The starting design is a 91-residue minibinder with three helices, set against a bacterial resolvase/invertase-type recombinase catalytic domain-containing protein.

Target sequence: MRTKTVVIYARVSSIGDRQSTDRQVKDLTDYAVYQKMEVRKVFEEHISGAKKNDERPVLCEAIKYCKENRIDVLLVSELSRLGRNAFEVLASVKDLLDCGIHLYIQKEQFMLLDKEANHLCLLLS

Starting binder sequence: SAAAERAARHRRVLNKMRQMAREVEEEYANPTPEQREEKRDGIRLITDLKGHAERRLARAEREGISPELRQELRELVEVYAELERRLEGLL

Predicted starting complex, target first:
Amino acid sequence: MRTKTVVIYARVSSIGDRQSTDRQVKDLTDYAVYQKMEVRKVFEEHISGAKKNDERPVLCEAIKYCKENRIDVLLVSELSRLGRNAFEVLASVKDLLDCGIHLYIQKEQFMLLDKEANHLCLLLS
Amino acid sequence: SAAAERAARHRRVLNKMRQMAREVEEEYANPTPEQREEKRDGIRLITDLKGHAERRLARAEREGISPELRQELRELVEVYAELERRLEGLL
């Protein structure tokens, strides 16, 4: 029974942010604890959602960390944290998929990129 | 019920994907030269994601995975195909 390893990525905008990274991190950490997963690292970024992904160094660092440390799952609160628009979100999704890193989206309670989708989706039920 | 909750989550994911498609269409309606290139790259990306979903569906069919999951994967493939068509302007 190998413990799954996870990384948390949280982002808030610098303007009008009504959600702090603290709330995102708490909710995602609670999920990981409930699922008996090990949180290996938490990445927090304070940057406008209008910025391109190449202007999101913490997101890039988080993905790189997941690759280099063979992390099982990246946890985010919602898809919009992964890019400024749909194409950038999809590009992030493809990067994770190509590296075999699963993606959990708290707001949807859904594991989007799961090579073993039945297993983790059943755990979320 | 657990089945009802799962179906509701699946529908929310599909609706979110359709919302993303509408946002892309609005943002790229009058594209700059840079945005036209981004659109072409995005279409290729959607085609790749559709391919991944198709392979997952094929595996689920071979392994006899639950009919409900197989249907959800079919619907996911269909949404990617729709996004592809809308962005290519084949409506």

Along binder helix 1, R12 forms a salt bridge with target E108, V13 meets target F110, and M20 lies against target A86, V89 and L90. Binder V24 and Y28 gather around target F87, joined by L87 from helix 3. On helix 2, E34 and E38 pair with target K52 and R84 respectively, while L45 and L49 cover the target helix bearing L90 and K94.

All structures and binding outcomes here are computed predictions, not measurements. Each step makes one change to the working design, the best variant up to that point. Residues belong to the binder unless marked as the target's.

## Step 1: L45T

L45, on helix 2, rests against target L90, A91 and K94. After L45T, the binder is predicted to bind far more tightly. Threonine keeps target L90 and K94 but gives up A91, while on helix 1, R6 and H10 reach target F110 and V13 reaches target E108. The smaller side chain may let the whole bundle settle more closely. L45T is carried forward.

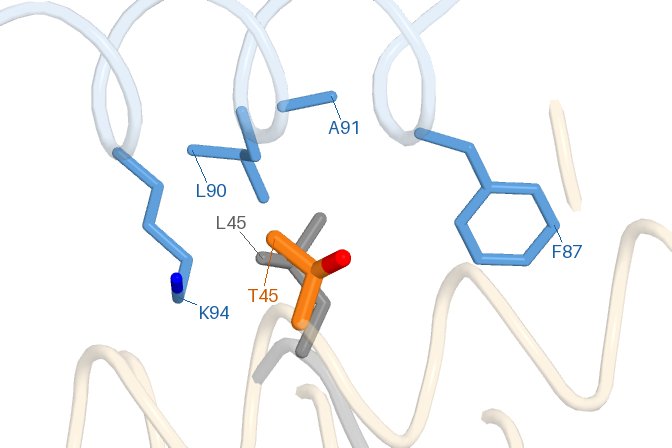
L45T, with the old side chain in gray, the new one in orange, and target F87, L90, A91 and K94 in blue. Dashes in these pictures mark polar contacts in a single prediction; the text goes by what most predictions agree on, which may be fewer bonds.

## Step 2: R56I

R56, on helix 2, only grazes target D114 and N118. If tested, R56I is expected to come out about level with the working design. Isoleucine lies against target A117 and L120, apparently trading a marginal polar contact for a nonpolar one of similar worth. R56 stays.

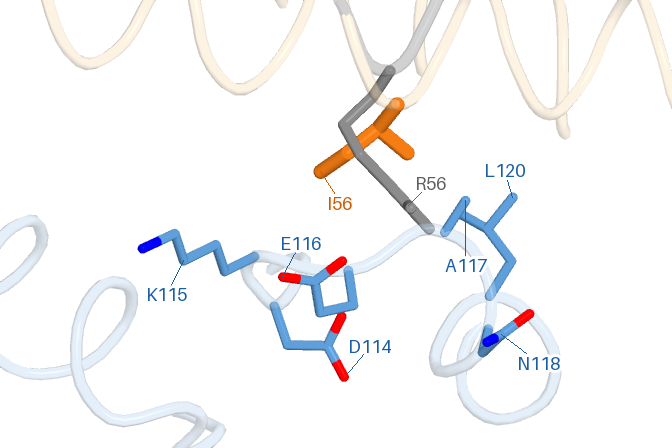
R56I beside target D114, A117, N118 and L120.

## Step 3: K39T

K39, also on helix 2, contacts target F87. Predicted binding strength for K39T is higher than for the working design. Threonine keeps that contact, E38 engages target N85 and F87, and M17 reaches target L79. In exchange, E27 and Y28 lose hydrogen bonds to target N85, and E38 loses a salt bridge to target K52. A shorter, uncharged neighbor may free E38 to approach the aromatic ring. K39T joins the working design.

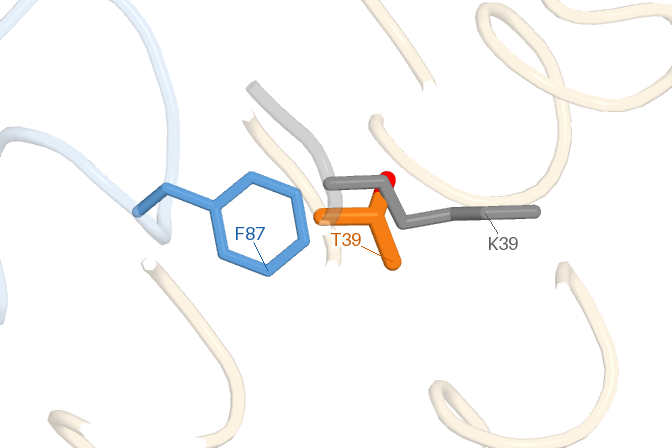
K39T beside target F87.

## Step 4: E72L

E72, on helix 3, lies against target F110. In the model, E72L looks like a setback. Leucine meets target L122 instead, and the binder moves. E38 returns to target K52 from N85 and F87, and R6 leaves target F110. The added hydrophobic group may draw helix 3 into a less favorable position, and the change is dropped.

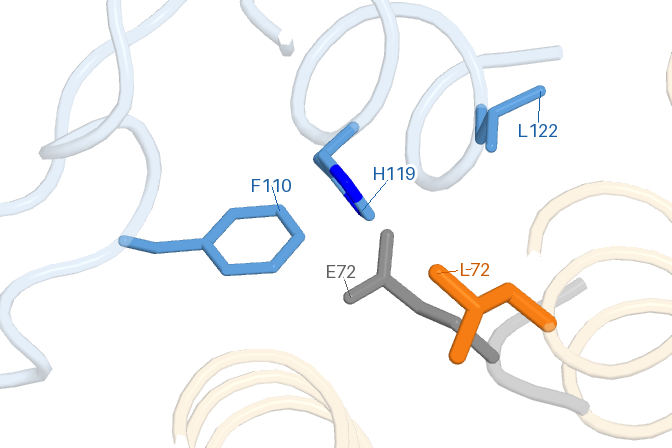
E72L with target F110, H119 and L122.

## Step 5: M20L

M20, on helix 1, now sits among target L79, A86 and V89. With M20L, predicted affinity falls sharply. Leucine retains only target A86, and the binder repositions, separating R6 from target F110 and R9 from target Q109 despite new polar contacts elsewhere. Leucine is hydrophobic too, but it probably lacks the reach and flexibility this patch requires. M20 is retained.

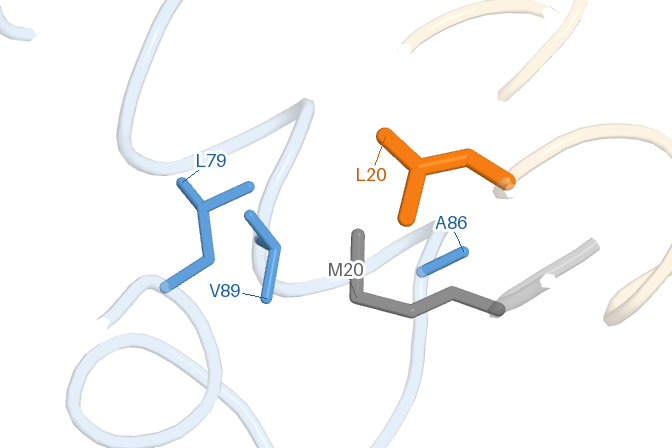
M20L with target L79, A86 and V89.

## Step 6: M20I

M20I places isoleucine at the same site among target L79, A86 and V89. After this change, the binder is predicted to bind far more loosely. The side chain leaves the patch for target L124, R56 and L76 meet target L120, and R6 and H10 lose target F110. Branching close to the backbone seems a poor match for the space methionine fills, and the variant is set aside.

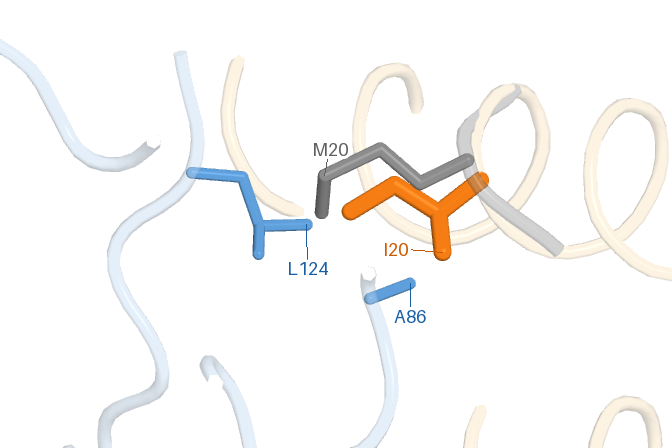
M20I with target A86 and L124, the old binder overlaid on the new pose.

## Step 7: S66D

S66 lies in a loop and has no lasting contact with the target. S66D is expected to finish far behind the working design. Aspartate finds no stable partner either, yet the binder moves and R6 loses target F110. The local contacts do not explain so large a loss. Serine remains.

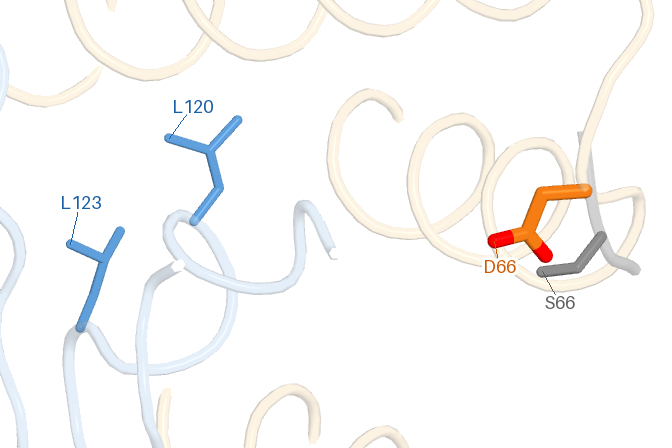
S66D with target L120 and L123.

## Step 8: R9D

R9, on helix 1, hydrogen-bonds to the backbone of target Q109 and leans on target Q109 and F110. Computed binding strength for R9D is much lower than for the working design. Aspartate touches only target F110, which R6 and H10 release as the binder moves, and V13 loses target I105. A short acid can replace neither arginine's reach nor its hydrogen-bond donors, which probably unsettles this end of the helix. R9 stays.

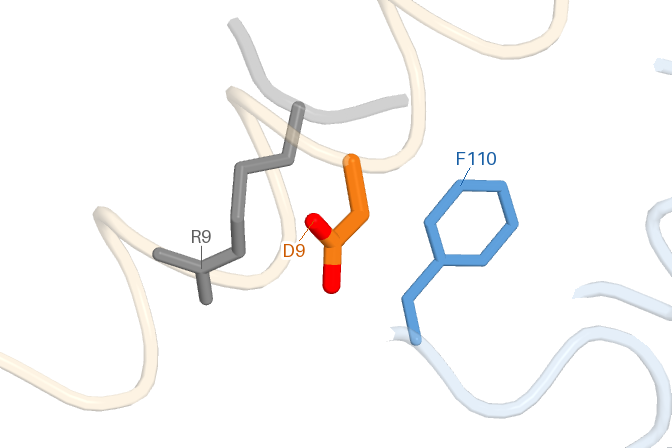
R9D with target F110, the old binder overlaid on the new pose.

## Step 9: E27R

E27, late in helix 1, forms a salt bridge with target R84. The E27R variant looks much weaker in the prediction. Arginine holds no consistent contact, and the binder adopts a placement in which R6, R9 and H10 all leave target F110. Repulsion from target R84 is a plausible cause, and the change is not kept.

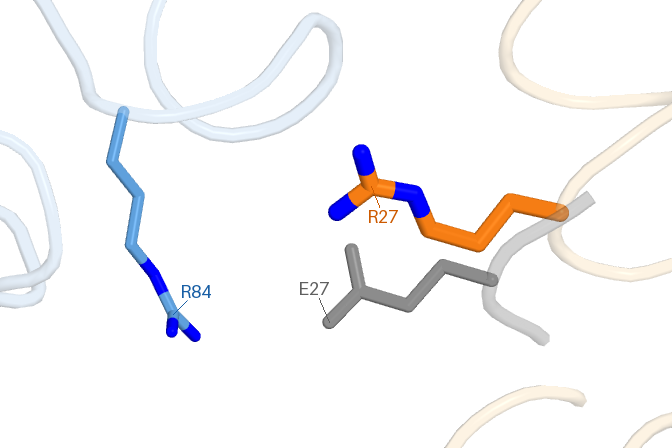
E27R with target R84.

## Step 10: M20Q

M20Q puts a polar amide where methionine meets target L79, A86 and V89. Modelled affinity falls, though less steeply than with leucine or isoleucine. Glutamine keeps only target A86, and M17 moves from target L79 to L112. Its longer, flexible chain may mimic methionine's shape better than those residues do, while its polarity suits the patch poorly. Methionine remains.

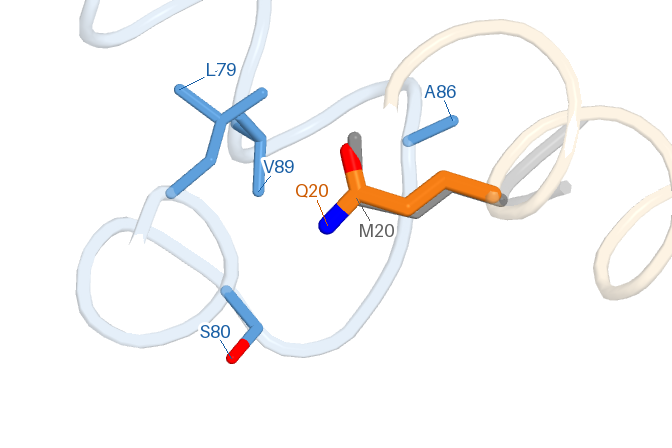
M20Q with target L79, S80, A86 and V89.

## Step 11: V13I

V13, on helix 1, nestles among target I105, E108 and F110. After V13I, binding is predicted to be far looser. Isoleucine loses target I105, and the displaced binder withdraws R6 and H10 from target F110 and M17 from target L79. The site appears too snug for even one extra carbon, so valine stays.

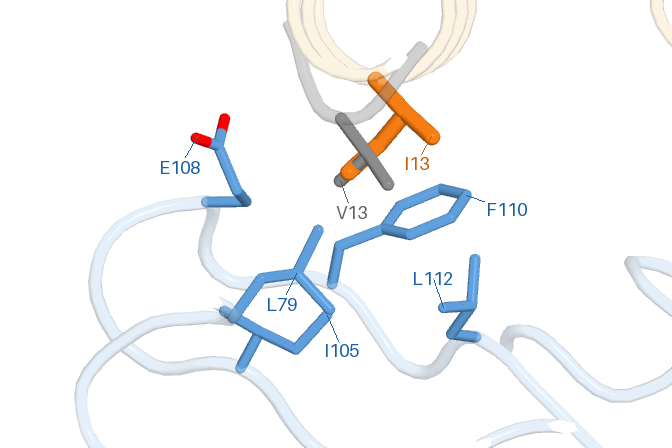
V13I among target L79, I105, E108, F110 and L112.

## Step 12: L49K

L49, on helix 2, covers target L90 and K94. In a test, L49K would be expected to trail the working design by a wide margin. The model cannot place this variant reliably, so its contacts are unknown. A positive charge is probably unwelcome between the target's nonpolar L90 and like-charged K94. The change is discarded.

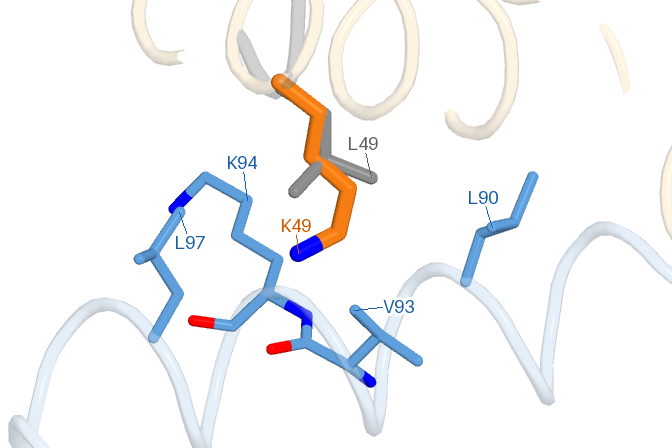
L49K overlaid on the earlier design's pose, with target L90, V93, K94 and L97.

## Step 13: K16G

K16, on helix 1, lies against target L79. Predicted binding strength for K16G is far below that of the working design. Glycine merely brushes target L123 in a rearranged complex, where helix 2 gains hydrogen bonds but R6 and R9 lose target F110 and Q109 respectively. Glycine removes side-chain packing and tends to destabilize helices, and either effect could contribute. K16 is retained.

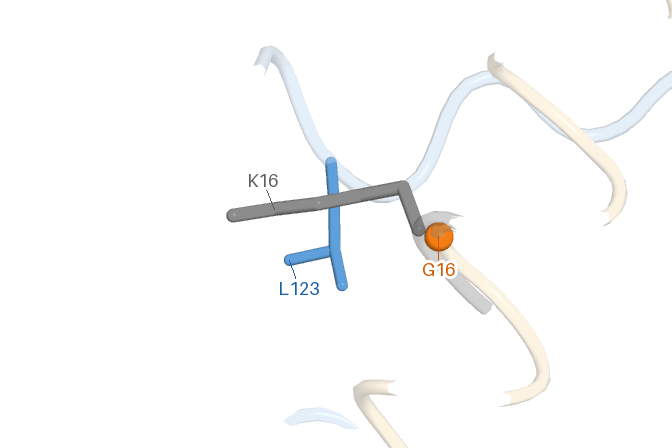
K16G with target L123, the old binder overlaid on the new pose.

## Step 14: L87F

Binder L87, on helix 3, contacts target F87, which happens to share its number. In the model, L87F looks like an improvement. The new phenylalanine keeps the same partner, although R12 loses its salt bridge with target E108. A broader aromatic surface against the target's ring plausibly outweighs that loss. L87F enters the working design.

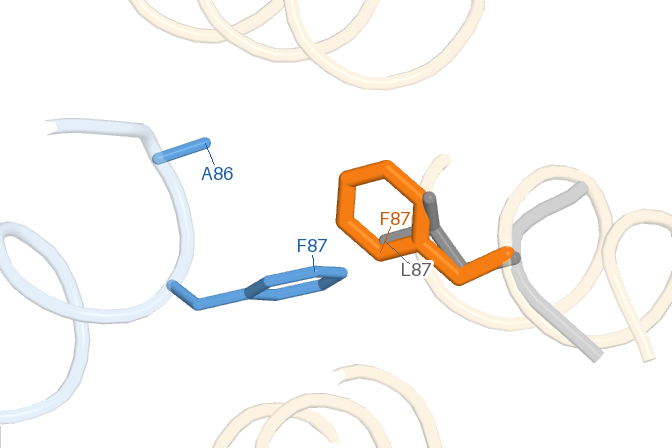
Binder change L87F with target A86 and F87.

## Step 15: G42S

G42, on helix 2, makes only glancing contact with target F87. With G42S, predicted affinity holds roughly steady. Serine rests against that ring, E27 pairs with target R84, and S66 meets target C121. However, V24 loses target A86, and E38 loses its hydrogen bond to target N85. The gains and losses seem to cancel, and glycine stays.

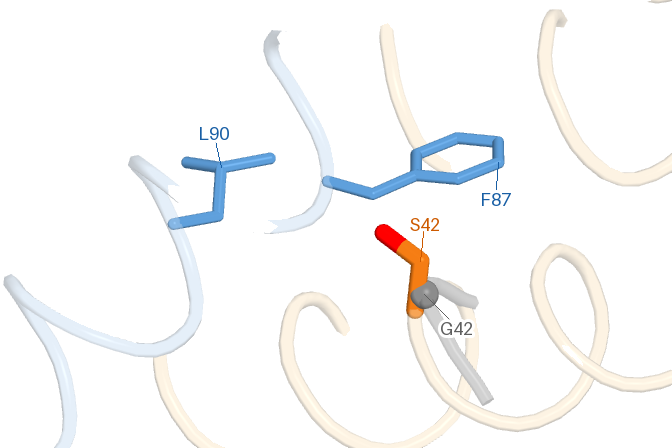
G42S with target F87 and L90.

## Step 16: T39I

T39, introduced on helix 2 in step 3, touches target F87. After T39I, the binder is predicted to bind much as before. Isoleucine holds the same contact, while E38 loses target N85 and F87. Contacts from E27 to target R84, Y28 to target N85 and binder F87 to target L90 may compensate. The working design is unchanged.

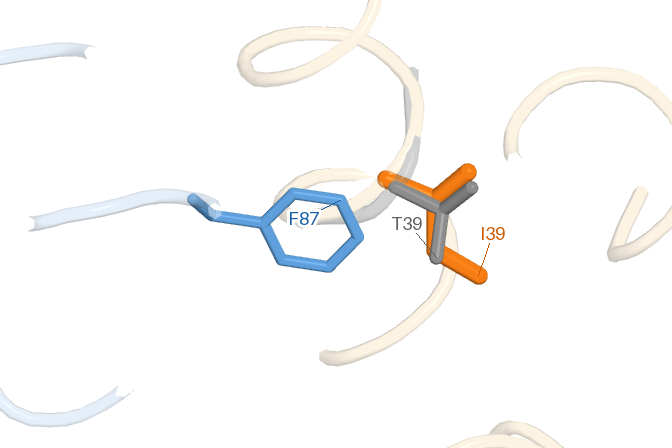
T39I beside target F87.

## Step 17: T39A

T39A trims the same threonine beside target F87 to a methyl group. The variant is expected to come out about even with the working design. Alanine still reaches the ring, and other contacts are unaltered. Since threonine, isoleucine and alanine fare alike, the benefit in step 3 probably comes from removing lysine's length or charge. T39 is kept.

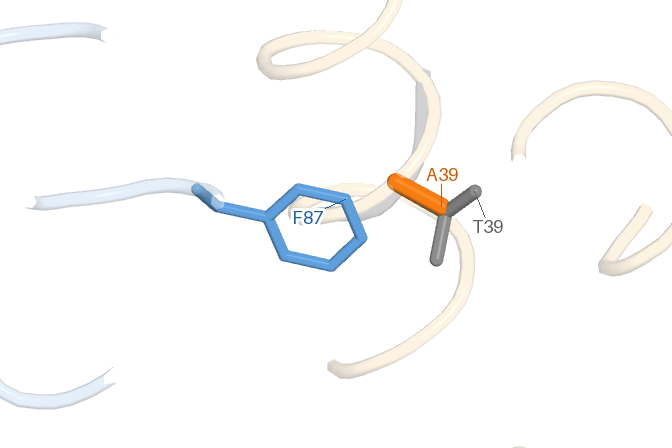
T39A beside target F87.

## Step 18: R6Y

R6, early in helix 1, leans on target F110. Computed binding strength for R6Y is about level with the working design. Tyrosine keeps target F110 and adds target L120 and L123, which suggests that extra contact at this edge is worth little. The change is not adopted.

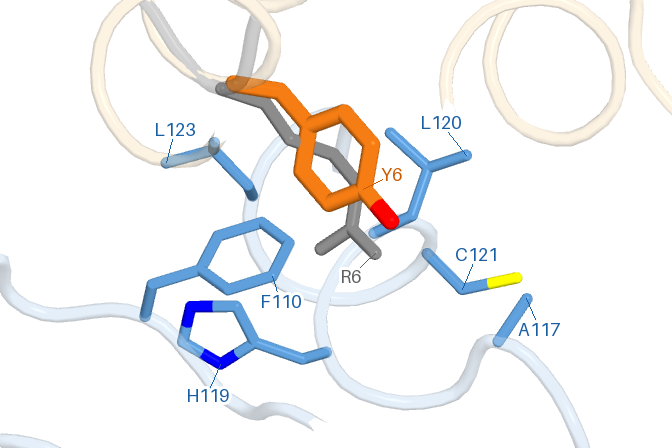
R6Y with target F110, L120 and L123 and their neighbors.

## The final design and the target's preferences

The best design overall carries L45T, K39T and L87F. Its interface is modelled with confidence, and it is predicted to bind far better than the starting design.

Final binder sequence: SAAAERAARHRRVLNKMRQMAREVEEEYANPTPEQREETRDGIRTITDLKGHAERRLARAEREGISPELRQELRELVEVYAELERRFEGLL

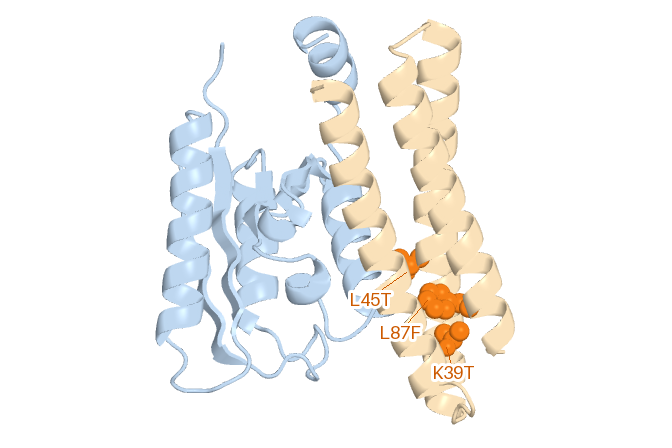
The final complex, with the target in pale blue, the binder in pale orange, and the side chains from L45T, K39T and L87F as orange spheres.

The predictions favor a binder whose helix 1 fits closely from target F110 to target F87. That fit is best served by arginine at 9 for the backbone of target Q109, a compact valine at 13 beside target I105, a side chain such as lysine at 16 against target L79, and a flexible, nonpolar methionine at 20. Many weaker variants lose the contact between R6 and target F110, which may be a sign of how well the helix is seated.

Around target F87, the predictions prefer an aromatic ring at binder position 87 and a small or medium uncharged residue at 39. Over target L90 and K94, they favor threonine at 45 and leucine at 49. Acidic residues at 27, 34 and 38 complement target R84 and K52, although only position 27 is varied here.

The changes to avoid are branched or polar replacements at 20, extra bulk at 13, glycine at 16, positive charge at 27 or 49, aspartate at 9 or 66, and leucine at 72. Added contact at 6, 42 or 56 brings no clear predicted benefit.